The site on this target, a DNA alkylation repair protein from Clostridia, posed a problem of covering grease without offending its polar neighbours. Its helices presented leucine, isoleucine and tryptophan side chains, with charged and hydrogen-bonding groups around them, and a 66-residue minibinder had to accommodate both kinds of surface. All structures and effects described here came from calculation, not experiment.

Target sequence: MLKDSMQRTDLDRIKRLIINKSWWDSVDSLANIIGILCAKYPELVQNHILSWAESENIWLVRISVLFQLKYKENTDRELLKLIILKNTNNKEFFITKAFGWALREYSMTNKEWVKLFLESNTLQSLSVREASKYL

Starting binder sequence: QHVSSPEERKEVKEMIEMFEILLEFLKNIAEKLKANGGNDKELIQMIEEAIEEIEETIKELKKLLQ

Modelled complex:
Amino acid sequence: MLKDSMQRTDLDRIKRLIINKSWWDSVDSLANIIGILCAKYPELVQNHILSWAESENIWLVRISVLFQLKYKENTDRELLKLIILKNTNNKEFFITKAFGWALREYSMTNKEWVKLFLESNTLQSLSVREASKYL
Amino acid sequence: QHVSSPEERKEVKEMIEMFEILLEFLKNIAEKLKANGGNDKELIQMIEEAIEEIEETIKELKKLLQ
């Protein structure tokens, strides 16, 4: 068994990996489901997404950034901009990475908008690097 | 089986809170879909499967805090 060869702190690292990997995948899967629901019931954006974007809970903020990930030309880019700019002071890795991911994905639909957005606004360097990958 | 660091415990508690909020959100939508005749059977099933997964995830996260 791999666990029999582990050091004294390896169990704590495995717990952190399980939390970060397993629940991380669950949060992202939920963002996709929430995106499907918000496309079908647009009132859910005003009733839920906007409050999650203002939450102190970083996972709710992350969902509010990512729920449009698959929307392509149906992306509400003004909403995406609003949510990102409300949270630019949040330095959490999972938030900063989500900004980069959402902007990178949308750049495949509207490259010039994302380029202008990055030129006109200040984001954390990780967000800019990830958002710029295909620009 | 335990998370002892204050920072790690805070992160687990925040995930539990998020999942509980999403659970209520999904349950409310599933109730509305069933009340409207239940014609969206695949969507209802998707939501109910997500609810079950979230409930199990909450149980597992709470064990880390015991």
């Amino acid at each position: 068994m791999l666990k029999d060869s582990m050091q004294r702190t390896d169990l704590d690292r495995i717990k952190r990996l399980i939390i970060n990997k397993s629940w991380w995948d669950s949060v992202d899967s939920l963002a996709n489901i929430i995106g499907i629901l918000c496309a079908k019931y647009p009132e859910l954006v005003q009733n839920h997404i906007l409050s999650w974007a203002e939450s102190e809970n970083i996972w709710l903020v992350r969902i509010s950034v990512l729920f449009q990930l698959k929307y392509k030309e149906n992306t509400d880019r003004e909403l995406l901009k609003l949510i990102i700019l409300k949270n630019t002071n949040n330095k959490e890795f999972f938030i900063t990475k989500a900004f980069g991911w959402a902007l990178r994905e949308y750049s495949m639909t509207n490259k010039e908008w994302v380029k202008l957005f990055l030129e006109s606004n200040t984001l954390q360097s990780l967000s800019v690097r990830e958002a710029s990958k295909y620009l | 089986q335990h998370v002892s660091s204050p920072e790690e415990r805070k992160e687990v508690k925040e995930m539990i809170e998020m999942f509980e909020i999403l659970l209520e959100f999904l349950k409310n939508i599933a109730e509305k879909l069933k009340a409207n005749g239940g014609n969206d059977k695949e969507l209802i099933q998707m939501i109910e499967e997500a609810i079950e997964e979230i409930e199990e995830t909450i149980k597992e996260l709470k064990k880390l805090l015991q």

The starting binder laid two helices across the site. From the first, Met15, Met18, Phe19, Ile21, Leu22, Phe25, Ile29 and Leu33 covered a stretch of the target running from Trp23 and Trp59 to Tyr41 and Leu44. The second added nonpolar contacts with the target's Trp23, Leu30, Ile33, Ile36 and Leu37. Binder Glu14 and Glu17 hydrogen-bonded to target Asn57, and Asp40, in the binder's connecting loop, paired with target Lys40. Each trial made one replacement in the binder and was compared with the reference, the best design up to that point.

The first trial was E14Q, and this variant was predicted to bind the target better. Glu14, in the binder's first helix, had made a backbone hydrogen bond with target Asn57. Gln14 kept that bond, packed against Asn57, and added hydrogen bonds to the backbone of target Glu56 and Ile58. An amide can donate hydrogen bonds where a carboxylate only accepts them, which probably suited this loop, as may the removal of a negative charge near Glu56. The variant became the reference.

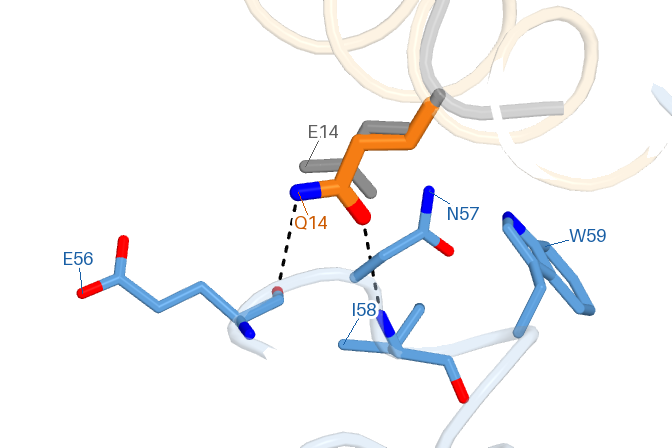
E14Q beside target Glu56, Asn57, Ile58 and Trp59, with the old side chain in gray, the new one in orange and the target's residues in blue. Dashes in these pictures mark polar contacts in a single prediction; the discussion ignores those that don't recur across predictions.

The takeaway for E53K was that predicted binding improved. Glu53, in the binder's second helix, had no steady contact with the target, and Lys53 only grazed target Ser26. So faint a contact did not explain the gain, although reversing the charge may have helped at longer range or within the glutamate-rich binder itself. Lys53 joined Gln14 in the reference.

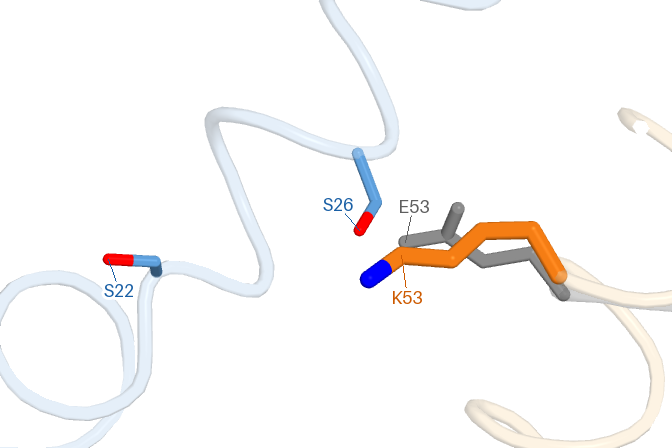
E53K with target Ser22 and Ser26.

In the L43K variant, the modelled interaction with the target was weakened. Leu43, near the start of the binder's second helix, had rested on target Leu37 and Lys40. Lys43 still lay against Lys40 but lost Leu37 and brought two positive charges together. Repulsion and poorer nonpolar packing were the likely costs, and a contact gained between binder Ile47 and target Leu37 did not make up for them. Leu43 stayed.

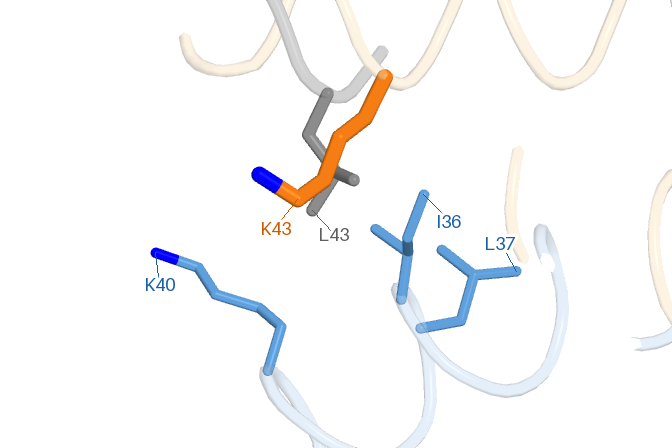
L43K with target Ile36, Leu37 and Lys40.

With I47Q, binding was expected to be far poorer. Ile47, one turn further along the same helix, only brushed target Leu37 in the reference, whereas Gln47 packed against it. More contact therefore did not mean a better design. Plausibly the amide was buried in nonpolar surroundings without a hydrogen-bond partner, or the isoleucine had been helping to hold the binder's two helices together. The replacement was dropped.

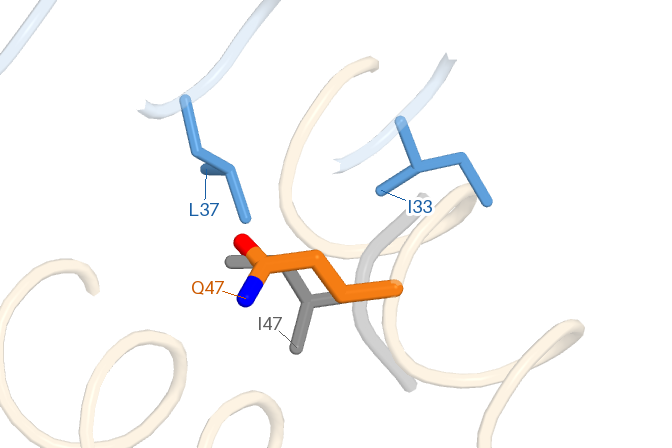
I47Q with target Ile33 and Leu37.

The D40Y variant was computed to bind the target worse. Asp40, in the binder's loop, had formed a salt bridge with target Lys40. Tyr40 packed on that lysine but offered no opposite charge. An aromatic ring along the lysine's chain was apparently a poor exchange for the ion pair, and the aspartate was retained.

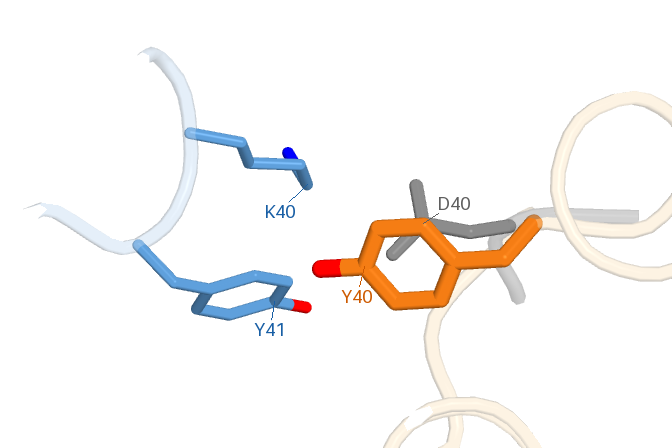
D40Y with target Lys40 and Tyr41.

For M18F, predicted binding improved. Met18, in the binder's first helix, had sat among target Val27, Trp59, Leu60 and Ile63. Phe18 kept all of these and also reached target Leu30. Elsewhere, binder Phe25 gained target Ile34, binder Leu22 lost target Ile63, and a close approach of like charges between binder Glu11 and target Glu92 disappeared. The broad, rigid ring probably filled this hydrophobic pocket more completely than the flexible methionine, though the neighbouring shifts may have contributed. Phe18 was carried forward with Gln14 and Lys53.

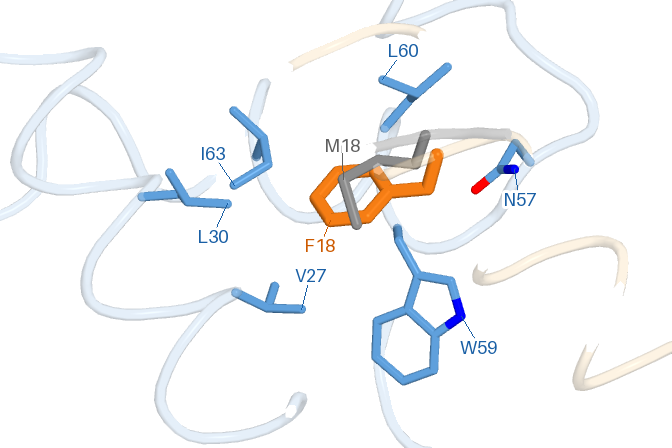
M18F with target Val27, Leu30, Trp59, Leu60 and Ile63.

In the L22M variant, the modelled interaction was preserved. Leu22, in the middle of the binder's first helix, packed on target Leu30 and Trp52, and Met22 did the same. Two nonpolar side chains of similar volume seemed to serve equally well here. With no advantage to the change, the reference kept its leucine.

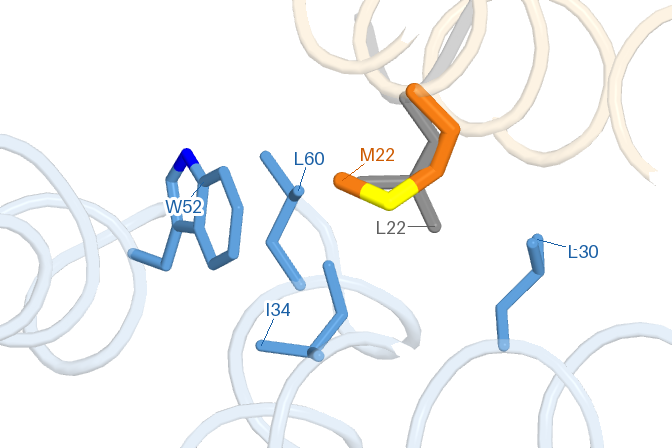
L22M with target Leu30, Ile34, Trp52 and Leu60.

F18I left the expected binding far poorer. Where binder Phe18 had reached target Val27, Leu30, Trp59, Leu60 and Ile63, Ile18 made only glancing contact with Asn57 and Trp59. Binder Gln14 also stopped packing on target Asn57, and binder Glu17 lost its hydrogen bond to that residue. New contacts from binder Leu22 to target Ile63 and from binder Ile47 to target Leu37 did not compensate. Taken with methionine and phenylalanine, the short, branched isoleucine suggested that this pocket needed reach as well as hydrophobicity. Phe18 remained.

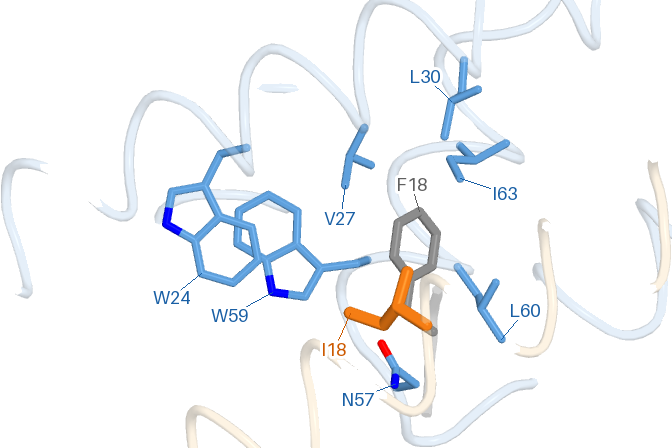
F18I with target Val27, Leu30, Asn57, Trp59, Leu60 and Ile63.

The L43F variant was predicted to bind worse. Like binder Leu43, Phe43 lay against target Lys40, but it packed on target Ile36 in place of Leu37. Since phenylalanine is uncharged, repulsion could not account for both results at this position. Lysine and phenylalanine had each given up Leu37, which suggested that leucine's shape fitted the spot better than either. The leucine was kept.

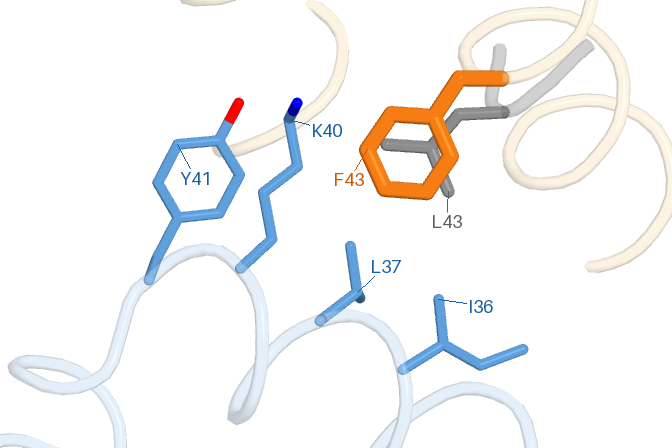
L43F with target Ile36, Leu37, Lys40 and Tyr41.

The result for I29N was that computed binding held steady. Ile29, late in the binder's first helix, had packed on target Leu37 and Leu44, and Asn29 touched both despite its polarity. Around it, binder Ile21 gained target Trp52, binder Lys32 gained target Tyr41, and binder Leu33 gained target Lys40. Meanwhile binder Phe18 lost target Leu30, and binder Leu43 lost target Leu37 and Lys40. These shifts may have cancelled out, and they cautioned against treating the Leu43 contacts as indispensable. The reference was unchanged.

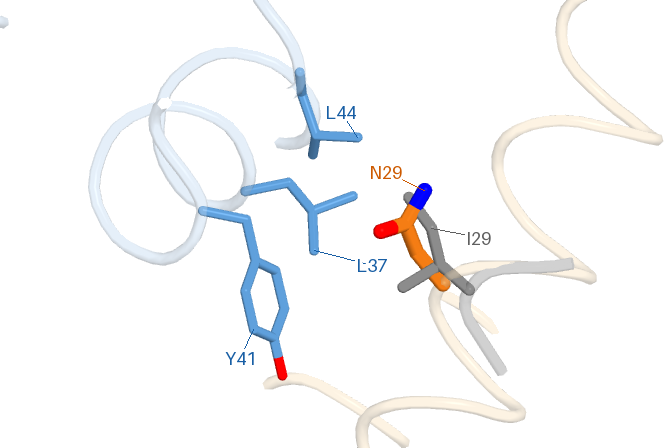
I29N with target Leu37, Tyr41 and Leu44.

In the N36E variant, the predicted interaction was maintained. Asn36, at the end of the binder's first helix, had no steady partner on the target. Glu36 hydrogen-bonded to target Tyr41 and packed against it, while binder Lys32, Leu33 and Ile47 picked up target Tyr41, Lys40 and Leu37, respectively. The added contacts brought no clear benefit, perhaps because a hydrogen bond at the rim of an interface largely replaces one to water. Glu36 was not adopted.

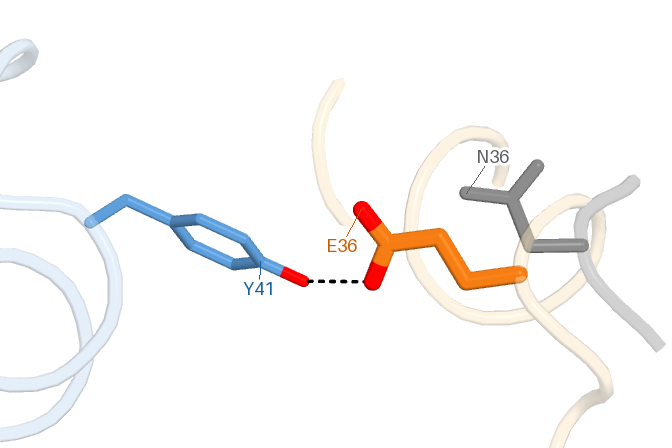
N36E with target Tyr41.

With S4Q, binding was likely to be comparable, according to the prediction. Position 4 lay in the loop at the binder's amino terminus, and neither serine nor glutamine made lasting contact with the target. An exchange of neutral polar residues there presumably left the interface undisturbed, and Ser4 stayed.

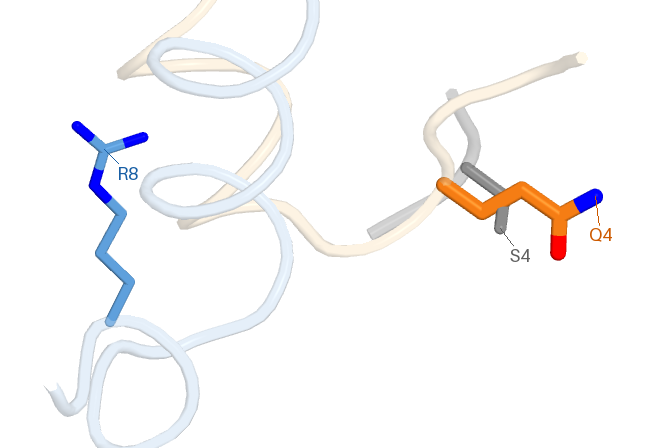
S4Q with target Arg8.

The F25L variant was modelled to bind about as well as the reference. Phe25, in the binder's first helix, spanned target Ile34, Leu37, Leu44, His48 and Trp52. Leu25 held only His48 and Trp52. That so much packing could go without a clear penalty suggested that the contacts with the target's rings mattered more than those with its aliphatic residues. The reference retained Phe25.

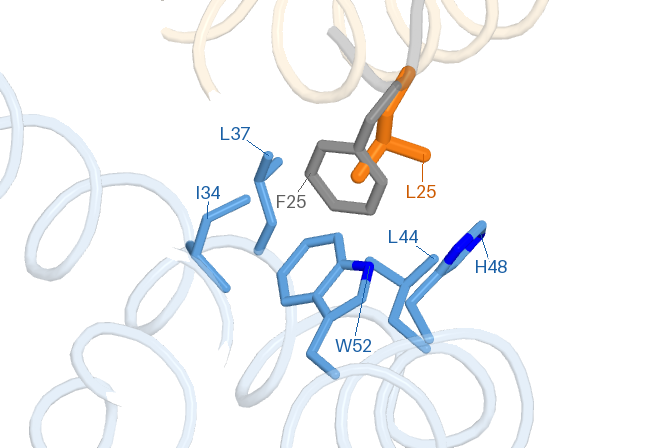
F25L with target Ile34, Leu37, Leu44, His48 and Trp52.

For I21T, predicted binding held steady. Ile21, also in the binder's first helix, rested on target Leu60, and Thr21 preserved that contact. Threonine shares isoleucine's branching near the backbone and still offers a methyl group, which may have been all this modest contact required. The replacement was not carried forward.

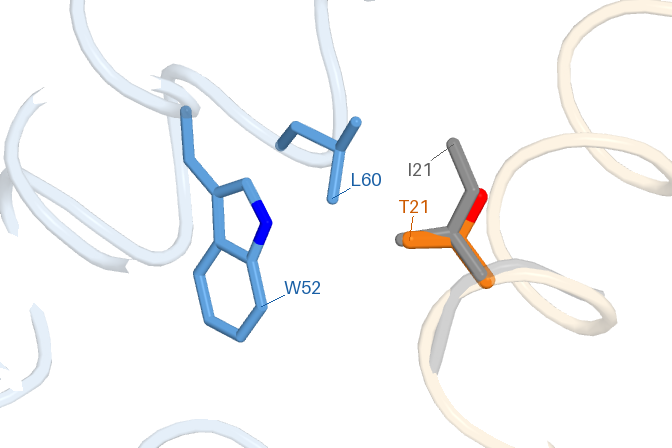
I21T with target Trp52 and Leu60.

In the L26M variant, the computed interaction was essentially unchanged. Leu26, in the binder's first helix, only skimmed target Leu30, Ile33 and Leu37, while the longer Met26 packed on Ile33 and Leu37. The closer contact did not translate into a gain, possibly because ordering a flexible methionine carries its own cost. Leu26 was left in place.

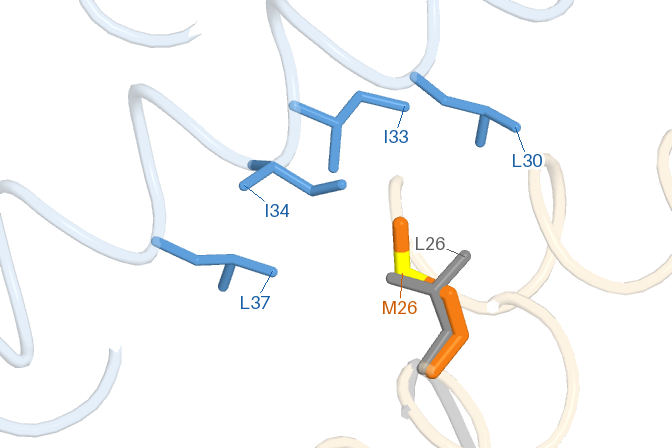
L26M with target Leu30, Ile33, Ile34 and Leu37.

With F25V, binding was expected to be poorer. Binder Val25 touched only target His48, giving up Trp52 as well as the Ile34, Leu37 and Leu44 contacts that leucine had shed without evident harm. The comparison pointed to a side chain long enough to reach Trp52 as the requirement, although valine's weaker preference for helices may also have counted. Phe25 was retained.

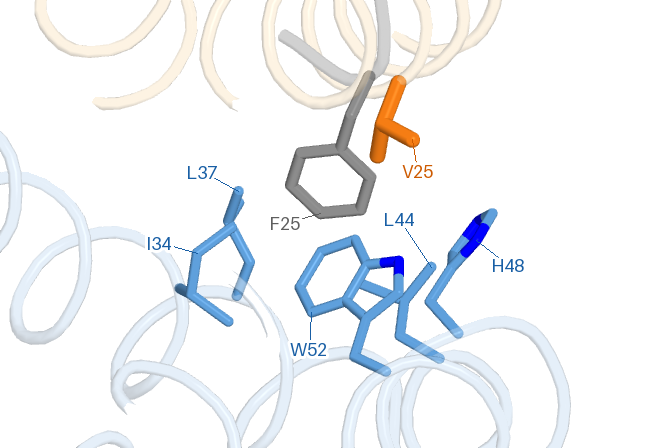
F25V with target Ile34, Leu37, Leu44, His48 and Trp52.

The best design overall was E14Q/M18F/E53K, which was predicted to bind far better than the starting design and had a confidently modelled interface.

Final binder sequence: QHVSSPEERKEVKQMIEFFEILLEFLKNIAEKLKANGGNDKELIQMIEEAIEKIEETIKELKKLLQ

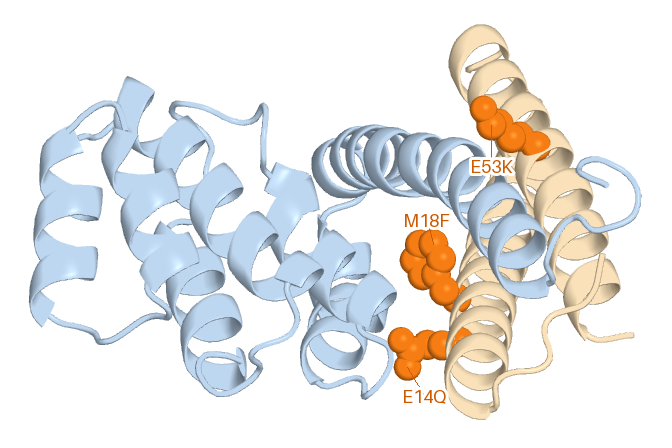
The whole final complex, with the target in pale blue, the binder in pale orange and the side chains that differ from the start as orange spheres.

The predictions favored a binder whose first helix carried most of the interface. Position 18 did best with phenylalanine filling the pocket formed by target Val27, Leu30, Trp59, Leu60 and Ile63. Position 25 called for phenylalanine or leucine reaching target His48 and Trp52, and position 22 accepted leucine or methionine against target Leu30 and Trp52. Binder Met15, Phe19, Leu33, Met46 and Ile54 completed the nonpolar surface but were never varied.

Around that core, the models preferred glutamine at binder position 14 beside target Asn57, aspartate at 40 opposite target Lys40, leucine at 43 and isoleucine at 47. They also preferred lysine at 53, for reasons the contacts left open. Binder Gln14 kept its backbone hydrogen bond and packing with Asn57 in the final model, though its bonds to target Glu56 and Ile58 were no longer evident. Binder Glu17 also bonded to Asn57, and binder Glu8 formed a salt bridge with target Arg16. Binder positions 4, 21, 26, 29 and 36 tolerated the one replacement tried at each, and extra contacts from 26 or 36 brought no clear reward.

The changes to avoid, by these predictions, were above all a short, branched side chain at binder position 18 and a polar amide at 47. Smaller penalties came from valine at 25, lysine or phenylalanine at 43, and trading the salt bridge at 40 for aromatic packing.